# Fitting a minibinder to a DUF2716 domain-containing protein

This site on a DUF2716 domain-containing protein from Actinomycetes poses a double chemical problem. Its tryptophans, phenylalanines and leucines offer a broad nonpolar surface to cover, while a neighbouring strand edge, flanked by arginines, needs hydrogen-bond partners to replace any water displaced. The starting 64-residue minibinder meets the site with three helices and a short strand.

Target sequence: MYDKLAFWPSTYAHAWPGFREPAPSRTWDLSPGNLDRASAEFRLGPYAVEEHQVATIALAAFREVCGPDDWMWALHWQHQSYRVRPHLMSGSARWPVPVFPRADYHLFLAADFSYGTLGHPWERTLCVFGEKLVPAFERLGEGVLSNVLRRDGKPSALAR

Starting binder sequence: MSALEKFTAEEGKKIDGEFSPINVKKDLADHLERVLKILKAEGKKLDEDIRKIILAFIANAKDN

Predicted structure:
């Protein structure tokens, strides 16, 4: 499906998932809980991150960092990719390319490549990068995006 | 107007809805490569890790 010579840093890093992420960046773990399944806290739901919550946060962040006529690439690894203008997008329709890493790589990218998001389907993470976009996601995602896995591509102490 | 600004303005004109499809994967790869070439030609820095992710998407689009 993808070129074996293509960049796939999490597969070849000595630390899974140790792919190199740009700086500045923040990567959140969107997995439904941790590996310790004895903990009842993962069953209480407040720690689960849902796709519609990510879509809401992402649209608000994109609209904040984009001017009214700015557009982004919405790239799907295996299926249809799109050009999008955040100020024309609505939160009411299902997106054909989600920011949430449902089953494939999804890359939202500024037209000039300066910022974006990468949904990693195998790690179940969301990496947000770019000087303006990172703080927007952190602020708008407060209370929802709480499990920081990496900062600027480096493991977070809270991600043990 | 820089070549990058001209390219992005022309591509923006193709947007006629919320999600404007890029219909052919070869065209996707060509357009992404064009941005990379423009950035290089204008001496604009692109984070190497971002470049690698884009190159992976380009390579995948060409193989499909």
């Amino acid at each position: 499906m993808y070129d074996k010579l293509a960049f796939w840093p999490s597969t070849y890093a000595h630390a899974w998932p140790g792919f190199r992420e740009p700086a500045p960046s923040r990567t959140w773990d969107l997995s439904p809980g941790n590996l310790d399944r004895a903990s009842a806290e993962f069953r209480l739901g407040p720690y689960a991150v849902e796709e519609h919550q990510v879509a809401t946060i992402a649209l608000a962040a994109f609209r904040e960092v984009c001017g009214p006529d700015d557009w982004m690439w919405a790239l799907h690894w295996q299926h249809q990719s799109y050009r999008v203008r955040p100020h024309l997008m609505s939160g009411s329709a299902r997106w054909p390319v989600p920011v949430f890493p449902r089953a494939d790589y999804h890359l939202f990218l500024a037209a000039d490549f300066s910022y974006g998001t990468l949904g990693h389907p195998w790690e179940r993470t969301l990496c947000v990068f770019g000087e303006k976009l990172v703080p927007a996601f952190e602020r708008l995602g407060e209370g929802v995006l709480s499990n920081v896995l990496r900062r600027d591509g480096k493991p977070s102490a809270l991600a043990r | 107007m820089s070549a990058l600004e001209k390219f992005t303005a022309e591509e923006g004109k193709k947007i006629d809805g919320e999600f404007s499809p890029i219909n052919v994967k070869k065209d996707l790869a060509d357009h992404l490569e064009r941005v990379l070439k423009i950035l290089k030609a204008e001496g604009k820095k692109l984070d190497e890790d971002i470049r690698k992710i884009i190159l992976a998407f380009i390579a995948n689009a060409k193989d499909n």

All structures and binding outcomes here are computed predictions, and none has been checked by experiment. Each step makes one or more substitutions in the parent, meaning the best design so far, and only a variant that improves on the parent replaces it.

## The strand edge

Step 1 makes I22V in the loop after the binder's strand, where Ile22 touches target Trp73, Ser81, Tyr82 and Arg83. Predicted binding drops, and the parent stays. Val22 keeps the backbone hydrogen bonds to target Gln80 and Ser81 but no longer reaches Trp73. Losing that nonpolar contact may be the cost in this parent.

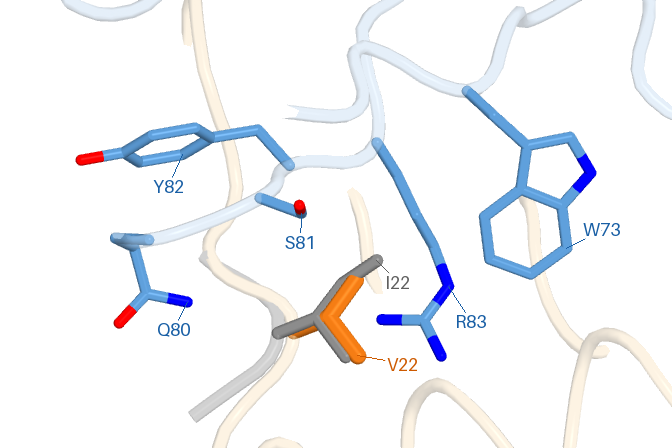
I22V beside target Trp73 and Gln80 to Arg83, with the old side chain in gray, the new one in orange and target residues in blue. Dashes in these pictures mark polar contacts in a single prediction; the discussion ignores those that don't recur across predictions.

Step 2 pairs S20E in the strand with K52M in helix 3. Binder Ser20 shares a backbone hydrogen bond with target Arg83, while binder Lys52 has no lasting target contact. Modelled binding strength seems about level with the parent, so neither is kept. Glu20 makes the same bond, which needs no particular side chain, and Met52 also stays clear of the target.

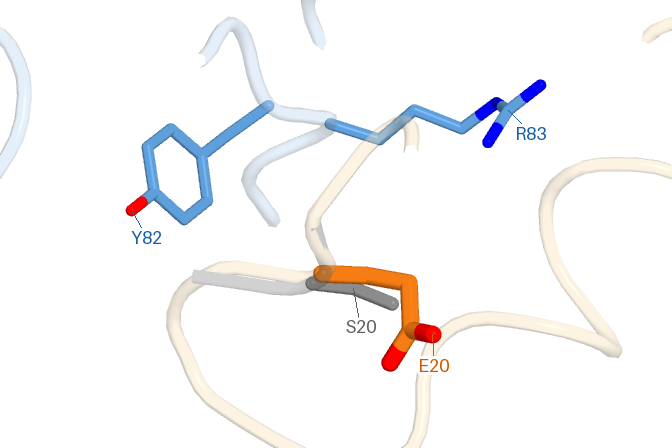
S20E beside target Tyr82 and Arg83.

## Helix 1 and target Trp71

Step 3 makes T8I in helix 1. Binder Thr8 rests against target Ala111 and forms a backbone hydrogen bond to target Trp71. Interaction is predicted to be favoured, and this variant becomes the parent. Ile8 keeps both contacts and adds packing against target Trp71 and Asp112, although binder Leu4 eases away from Asp112. Exchanging a hydroxyl for a larger hydrocarbon branch probably covers the tryptophan better.

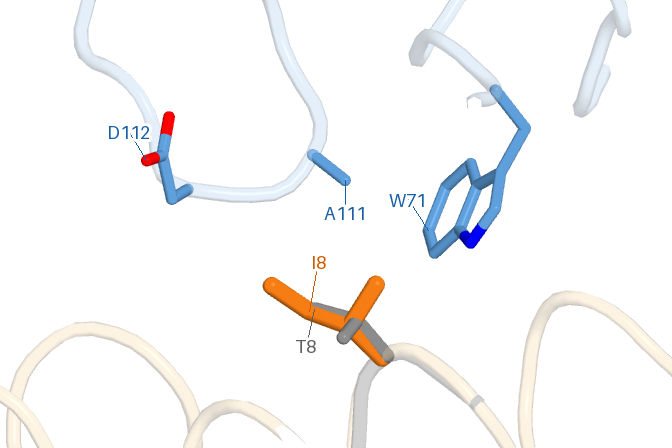
T8I among target Trp71, Ala111 and Asp112.

Step 4 tries I8M, replacing the isoleucine that lies against target Trp71, Ala111 and Asp112. Computed binding drops, so Ile8 remains. Met8 holds the backbone bond and still touches Ala111 and Asp112, but loses the packing against Trp71. Shape seems to matter here, since a flexible, unbranched chain is a poorer fit despite being nonpolar.

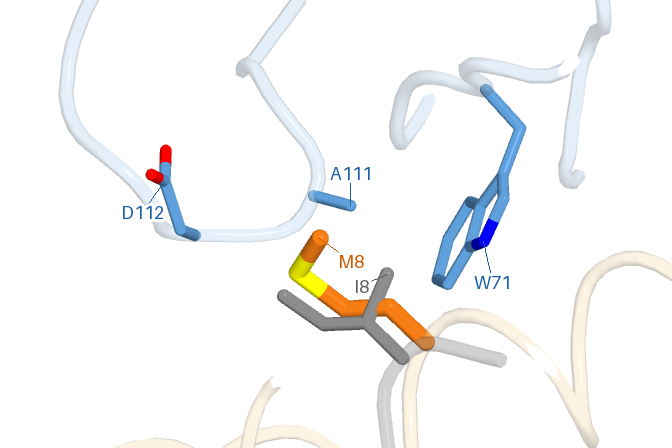
I8M among target Trp71, Ala111 and Asp112.

## Around target Trp77 and Phe113

Step 5 combines P21L in the strand with N60W in helix 3. Binder Pro21 touches target Gln80 and Tyr82, and binder Asn60 leans on target Trp77 while hydrogen-bonding to its backbone. Predicted binding strength is about level with the parent, which stays. Leu21 keeps the same neighbours. Trp60 gives up the hydrogen bond and spreads across target His14, Trp77, Gln78 and His79, so added surface may simply offset lost polar contact.

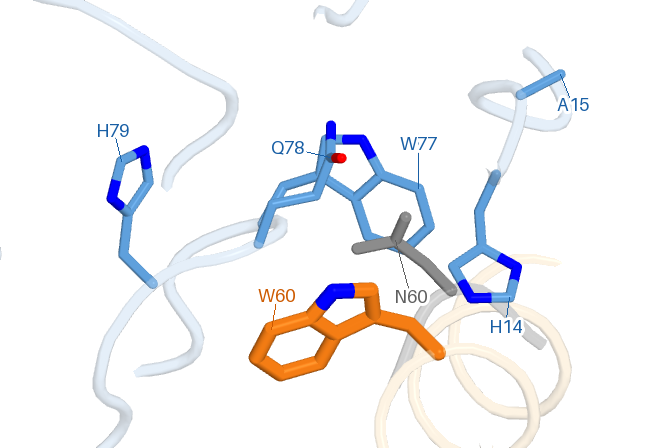
N60W near target His14, Trp77, Gln78 and His79.

Step 6 makes I8N and V35R. Binder Ile8 covers the target's Trp71 patch, and Val35 in helix 2 meets target Phe113. Interaction is expected to be strongly disfavoured, and both are discarded. Asn8 retains only the backbone bond, while Arg35 still touches Phe113 and bonds to the backbone of target Ala111. Placing polar groups on nonpolar surface is a likely cost, though the two effects cannot be separated.

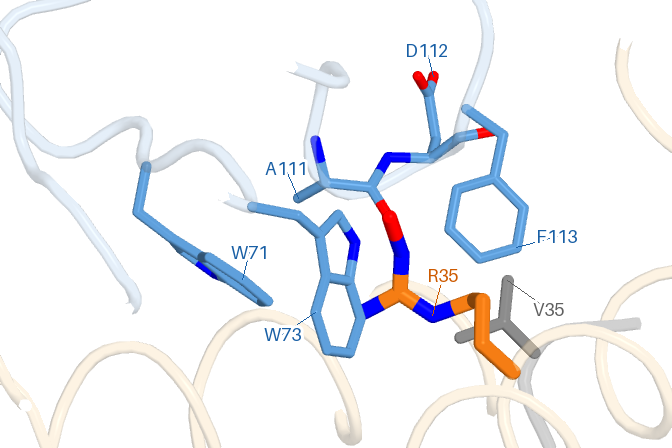
V35R near target Trp71, Trp73, Ala111 and Phe113.

Step 7 changes helix 3 with I50L, I54W, A56L and N60K. Binder Ile50 touches target Pro22 and Phe129, Ile54 touches target Leu109 and Phe113, and Ala56 and Asn60 adjoin target Trp77. Predicted binding drops, and the set is dropped with it. Leu50 keeps its partners, Trp54 adds target Leu107 and Phe129, Leu56 shifts to target Phe7, and Lys60 loses the hydrogen bond to Trp77. The bulky tryptophan may crowd the helices, but no single cause is isolated.

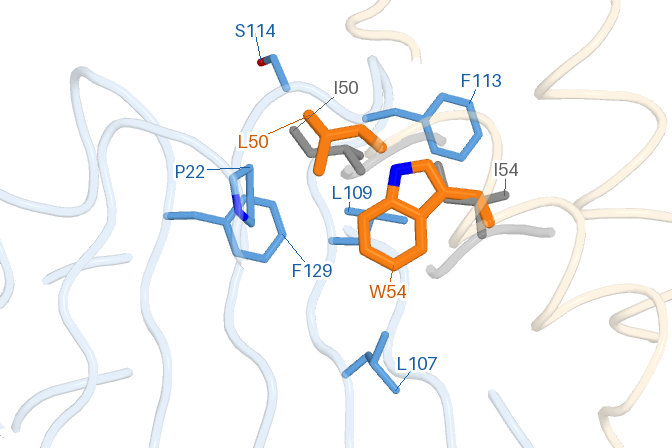
I50L and I54W against target Pro22, Leu107, Leu109, Phe113 and Phe129.

Step 8 joins L39F in helix 2 with I53V in helix 3. Binder Leu39 only grazes target Asp112 and Phe113, whereas Ile53 sits against target Phe19 and Leu107. Modelled binding strength seems far lower than for the parent, which is retained. Phe39 now meets Phe113, and Val53 keeps its partners and adds target Trp16. These contacts do not explain the loss.

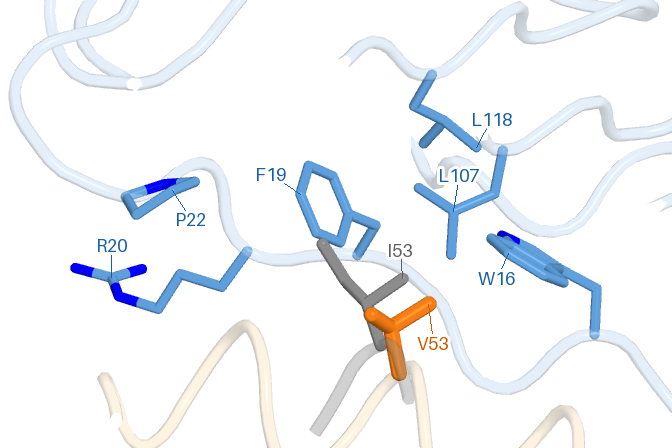
I53V near target Trp16, Phe19, Pro22 and Leu107.

## Along target Arg83 and Arg85

Step 9 makes I15Y and S20I. Ile15, in the binder loop before the strand, nestles among target Trp71, Arg83 and Arg85, and binder Ser20 pairs with the Arg83 backbone. Interaction is predicted to be strongly disfavoured, so neither carries forward. Ile20 preserves the pairing, but Tyr15 leaves Trp71 and hardly reaches the arginines. The ring may fit poorly where an aliphatic chain lay, although a cost from Ile20 is not excluded.

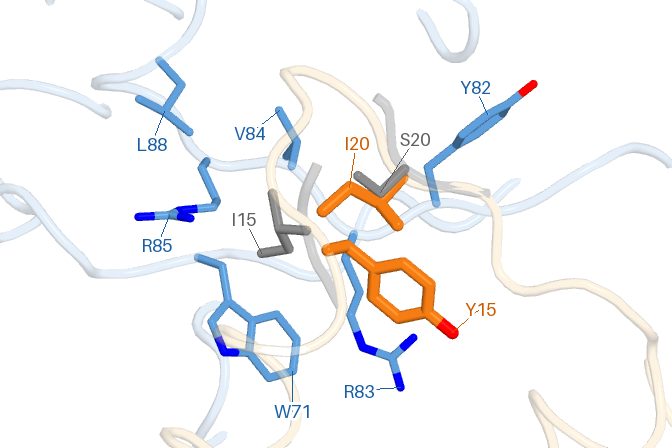
I15Y and S20I beside target Trp71, Tyr82, Arg83 and Arg85.

Step 10 makes K14S in helix 1, where Lys14 holds a positive charge near target Arg83. Computed binding stays about level, and the parent keeps its lysine. Ser14 removes the like-charge pairing and scarcely contacts the arginine. The repulsion was probably mild, as it often is between flexible side chains in water.

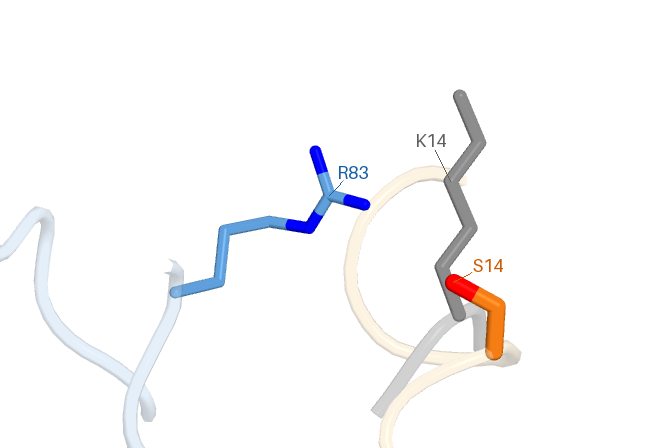
K14S beside target Arg83.

Step 11 combines L4N and E11T in helix 1 with F19V and P21S in the strand. Binder Leu4 skims target Asp112, and Glu11 touches target Trp71 and forms a salt bridge with Arg83. Binder Phe19 lies among target Tyr82, Val84, Met89, Trp95 and Pro96, and Pro21 meets target Gln80 and Tyr82.

Predicted binding strength is lower than for the parent, which stays. Asn4 and Thr11 make no lasting target contact, Val19 loses Met89 and Trp95, and Ser21 hydrogen-bonds to Gln80. Binder Ile8 also loses its backbone bond and some packing, suggesting that both helix 1 and the strand sit less snugly.

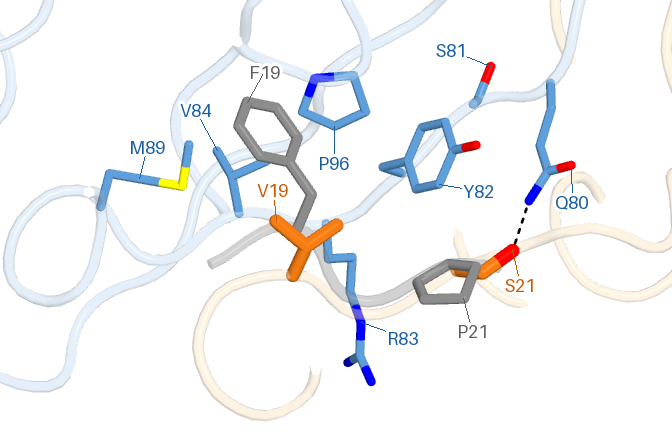
F19V and P21S near target Gln80, Tyr82, Val84, Met89 and Pro96.

Step 12 makes F19V alone, removing the binder's ring from that same cluster of target side chains. Interaction is expected to be disfavoured, and the phenylalanine is kept. Val19 reaches only target Val84 and Pro96, losing Tyr82, Met89 and Trp95. Valine is apparently too small to span this nonpolar pocket.

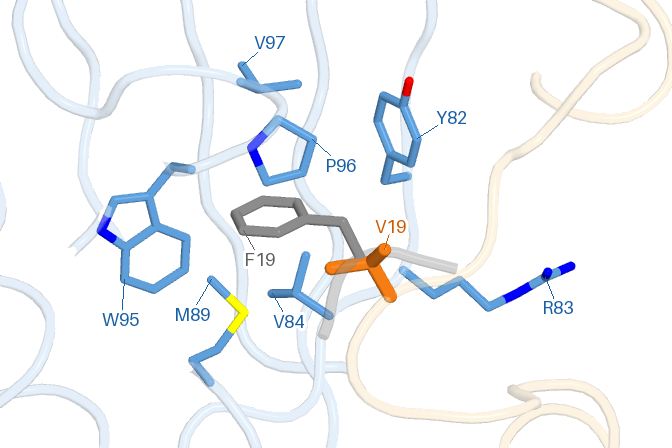
F19V among target Tyr82, Val84, Met89, Trp95 and Pro96.

## The target's Pro22 loop and neighbouring strands

Step 13 alters two binder loops with G17Y and D47T. Gly17 lies at the fringe of target Leu88, and Asp47 brushes target Pro22 and Ala23. Predicted binding drops sharply, leaving the parent in place. Tyr17 and Thr47 remain marginal to the interface, so their contacts offer little explanation. Either loop may depend on a backbone shape that its original residue adopts more easily.

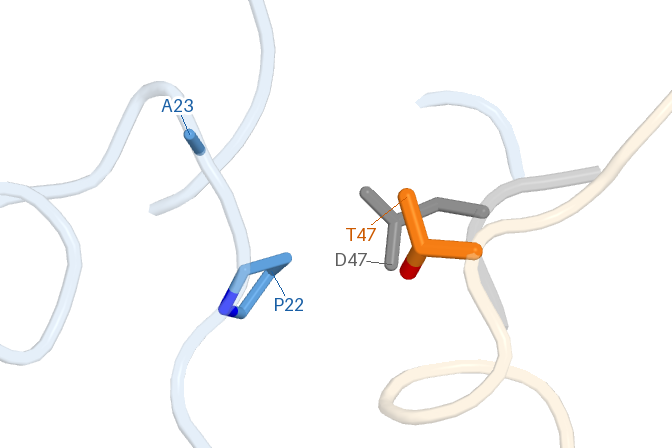
D47T beside target Pro22 and Ala23.

Step 14 makes H31Y in helix 2 and D49N in helix 3. Binder His31 rests on target Trp73, and Asp49 lies along target Arg20, Glu21 and Pro22. Modelled binding strength seems higher than for the parent, and both substitutions carry forward.

Tyr31 keeps the Trp73 contact, and Asn49 adds a hydrogen bond to the backbone of target Glu21. Nearby, binder Asp47 bonds to the backbone of target Ala23, and binder Ile53 reaches Pro22. Unlike a carboxylate, an amide can donate a hydrogen bond, which may help seat helix 3, though the tyrosine could also contribute.

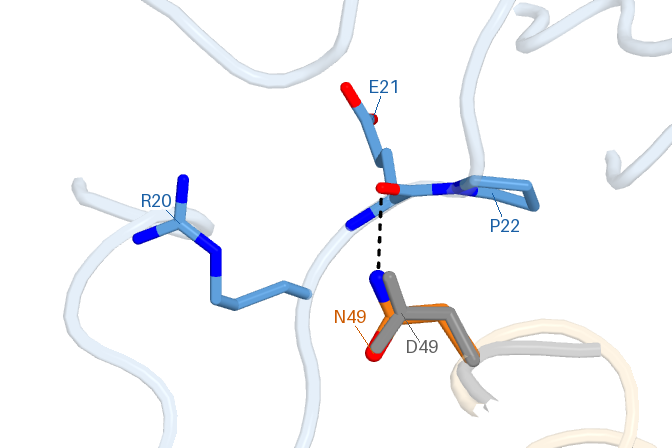
D49N along target Arg20, Glu21 and Pro22.

Step 15 combines the loop substitutions I22V and D47S. Binder Ile22 touches target Trp73 and the strand edge, while Asp47 touches target Pro22 and bonds to Ala23. Interaction is predicted to be strongly disfavoured, and the parent stays. Val22 keeps all the isoleucine's partners this time, but Ser47 loses the hydrogen bond, and both it and binder Ile53 draw back from Pro22. A looser hold on this loop may compound any cost of the smaller valine.

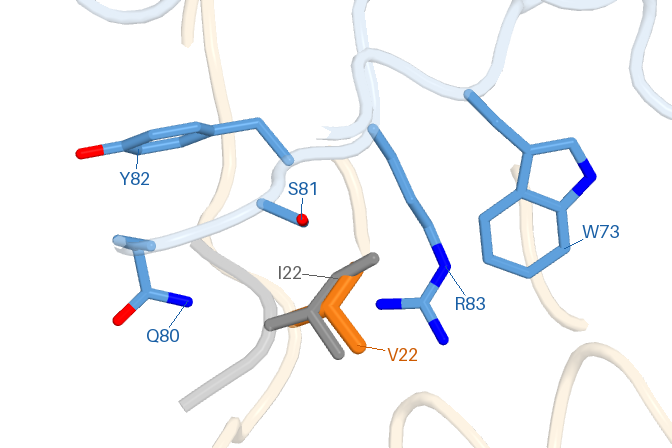
I22V beside target Trp73, Ser81, Tyr82 and Arg83.

## Helix 3 and the strand region

Step 16 makes N60M, replacing the binder asparagine that touches target Trp77 and bonds to its backbone. Computed binding stays about level, so Asn60 remains. Met60 lies against target Trp77 and Gln78 without the hydrogen bond. As with tryptophan at this position, extra packing seems to balance the polar contact given up.

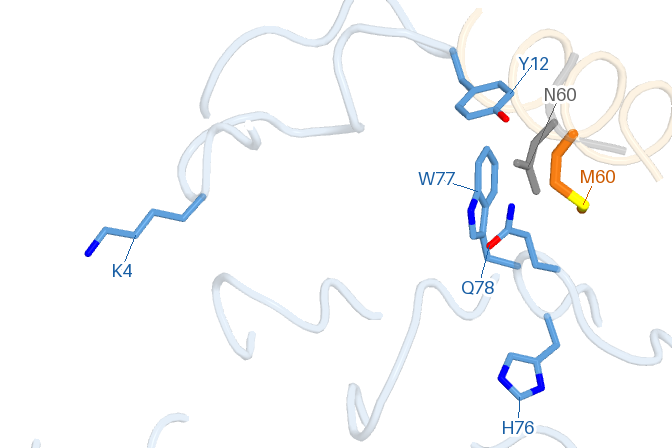
N60M near target His76, Trp77 and Gln78.

Step 17 brings together I15L, P21K, I22V and I50L. Binder Ile15 touches target Trp71, Arg83 and Arg85, and Pro21 touches target Gln80 and Tyr82. Binder Ile22 spans target Trp73 and the strand edge, and Ile50 meets target Pro22 and Phe129. Predicted binding strength is higher than for the parent, and the whole set is kept.

Leu15, Lys21 and Val22 retain their predecessors' partners, while Leu50 extends to target Leu109 and Phe113. Binder Glu18 also gains a backbone hydrogen bond with target Arg85. Wider nonpolar coverage and longer strand pairing are plausible reasons, but no substitution can take the credit. I22V alone is unfavourable in step 1, and I50L gains no partners in step 7, so their effects probably depend on their surroundings.

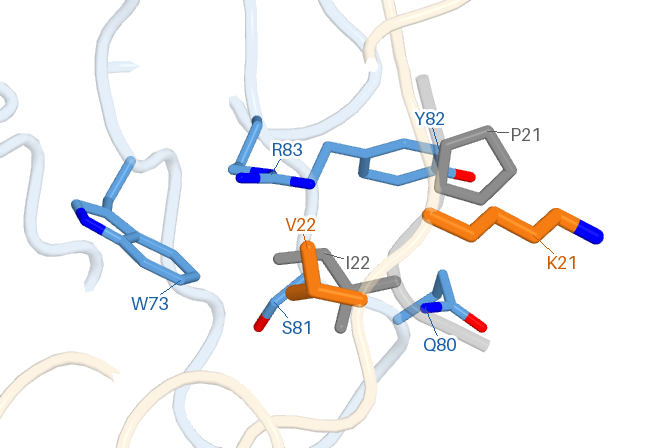
I22V and P21K beside target Trp73, Gln80, Ser81, Tyr82 and Arg83.

## The whole interface

The best design is the step 17 variant, carrying T8I, I15L, P21K, I22V, H31Y, D49N and I50L. Its predicted binding is far better than that of the starting design, and its interface is modelled with confidence.

Final binder sequence: MSALEKFIAEEGKKLDGEFSKVNVKKDLADYLERVLKILKAEGKKLDENLRKIILAFIANAKDN

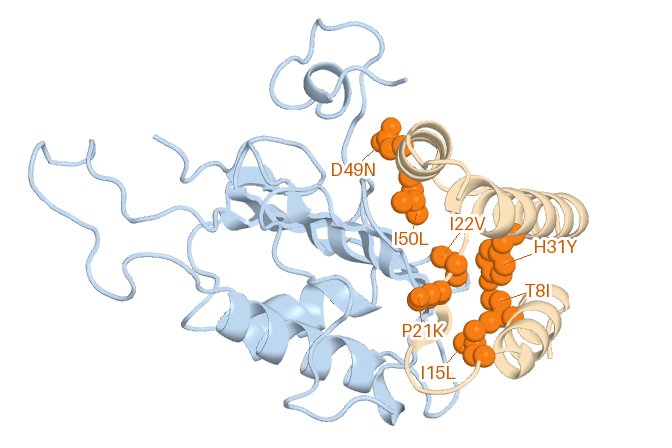
The final complex, with the target in pale blue, the binder in pale orange and side chains that differ from the start as orange spheres.

The predictions favour a binder that pairs its backbone with the target's edge from Ser81 to Arg85 and surrounds that pairing with well-fitted nonpolar side chains. On the binder, this means isoleucine at position 8 and leucine or isoleucine at 15 against target Trp71, and a large ring at 19 among target Tyr82, Val84, Met89 and Pro96. The best design also keeps the salt bridge from Glu11 to target Arg83.

Across the helices, binder Leu28, Tyr31, Val35, Leu50, Ile53, Ile54 and Phe57 cover the nonpolar face around target Trp73, Leu107 and Phe113, though none is tested alone. The target's Pro22 loop appears to suit polar partners, with asparagine at binder position 49 and aspartate at 47. Binder positions 14, 21, 52 and 60 seem more tolerant.

The predictions argue against shrinking binder Phe19 or putting methionine at position 8. With less certainty, because the substitutions come in groups, they also disfavour polar side chains at 8 and 35, bulky rings at 15, 17, 39 and 54, a smaller residue at 53, and the loss of Asp47.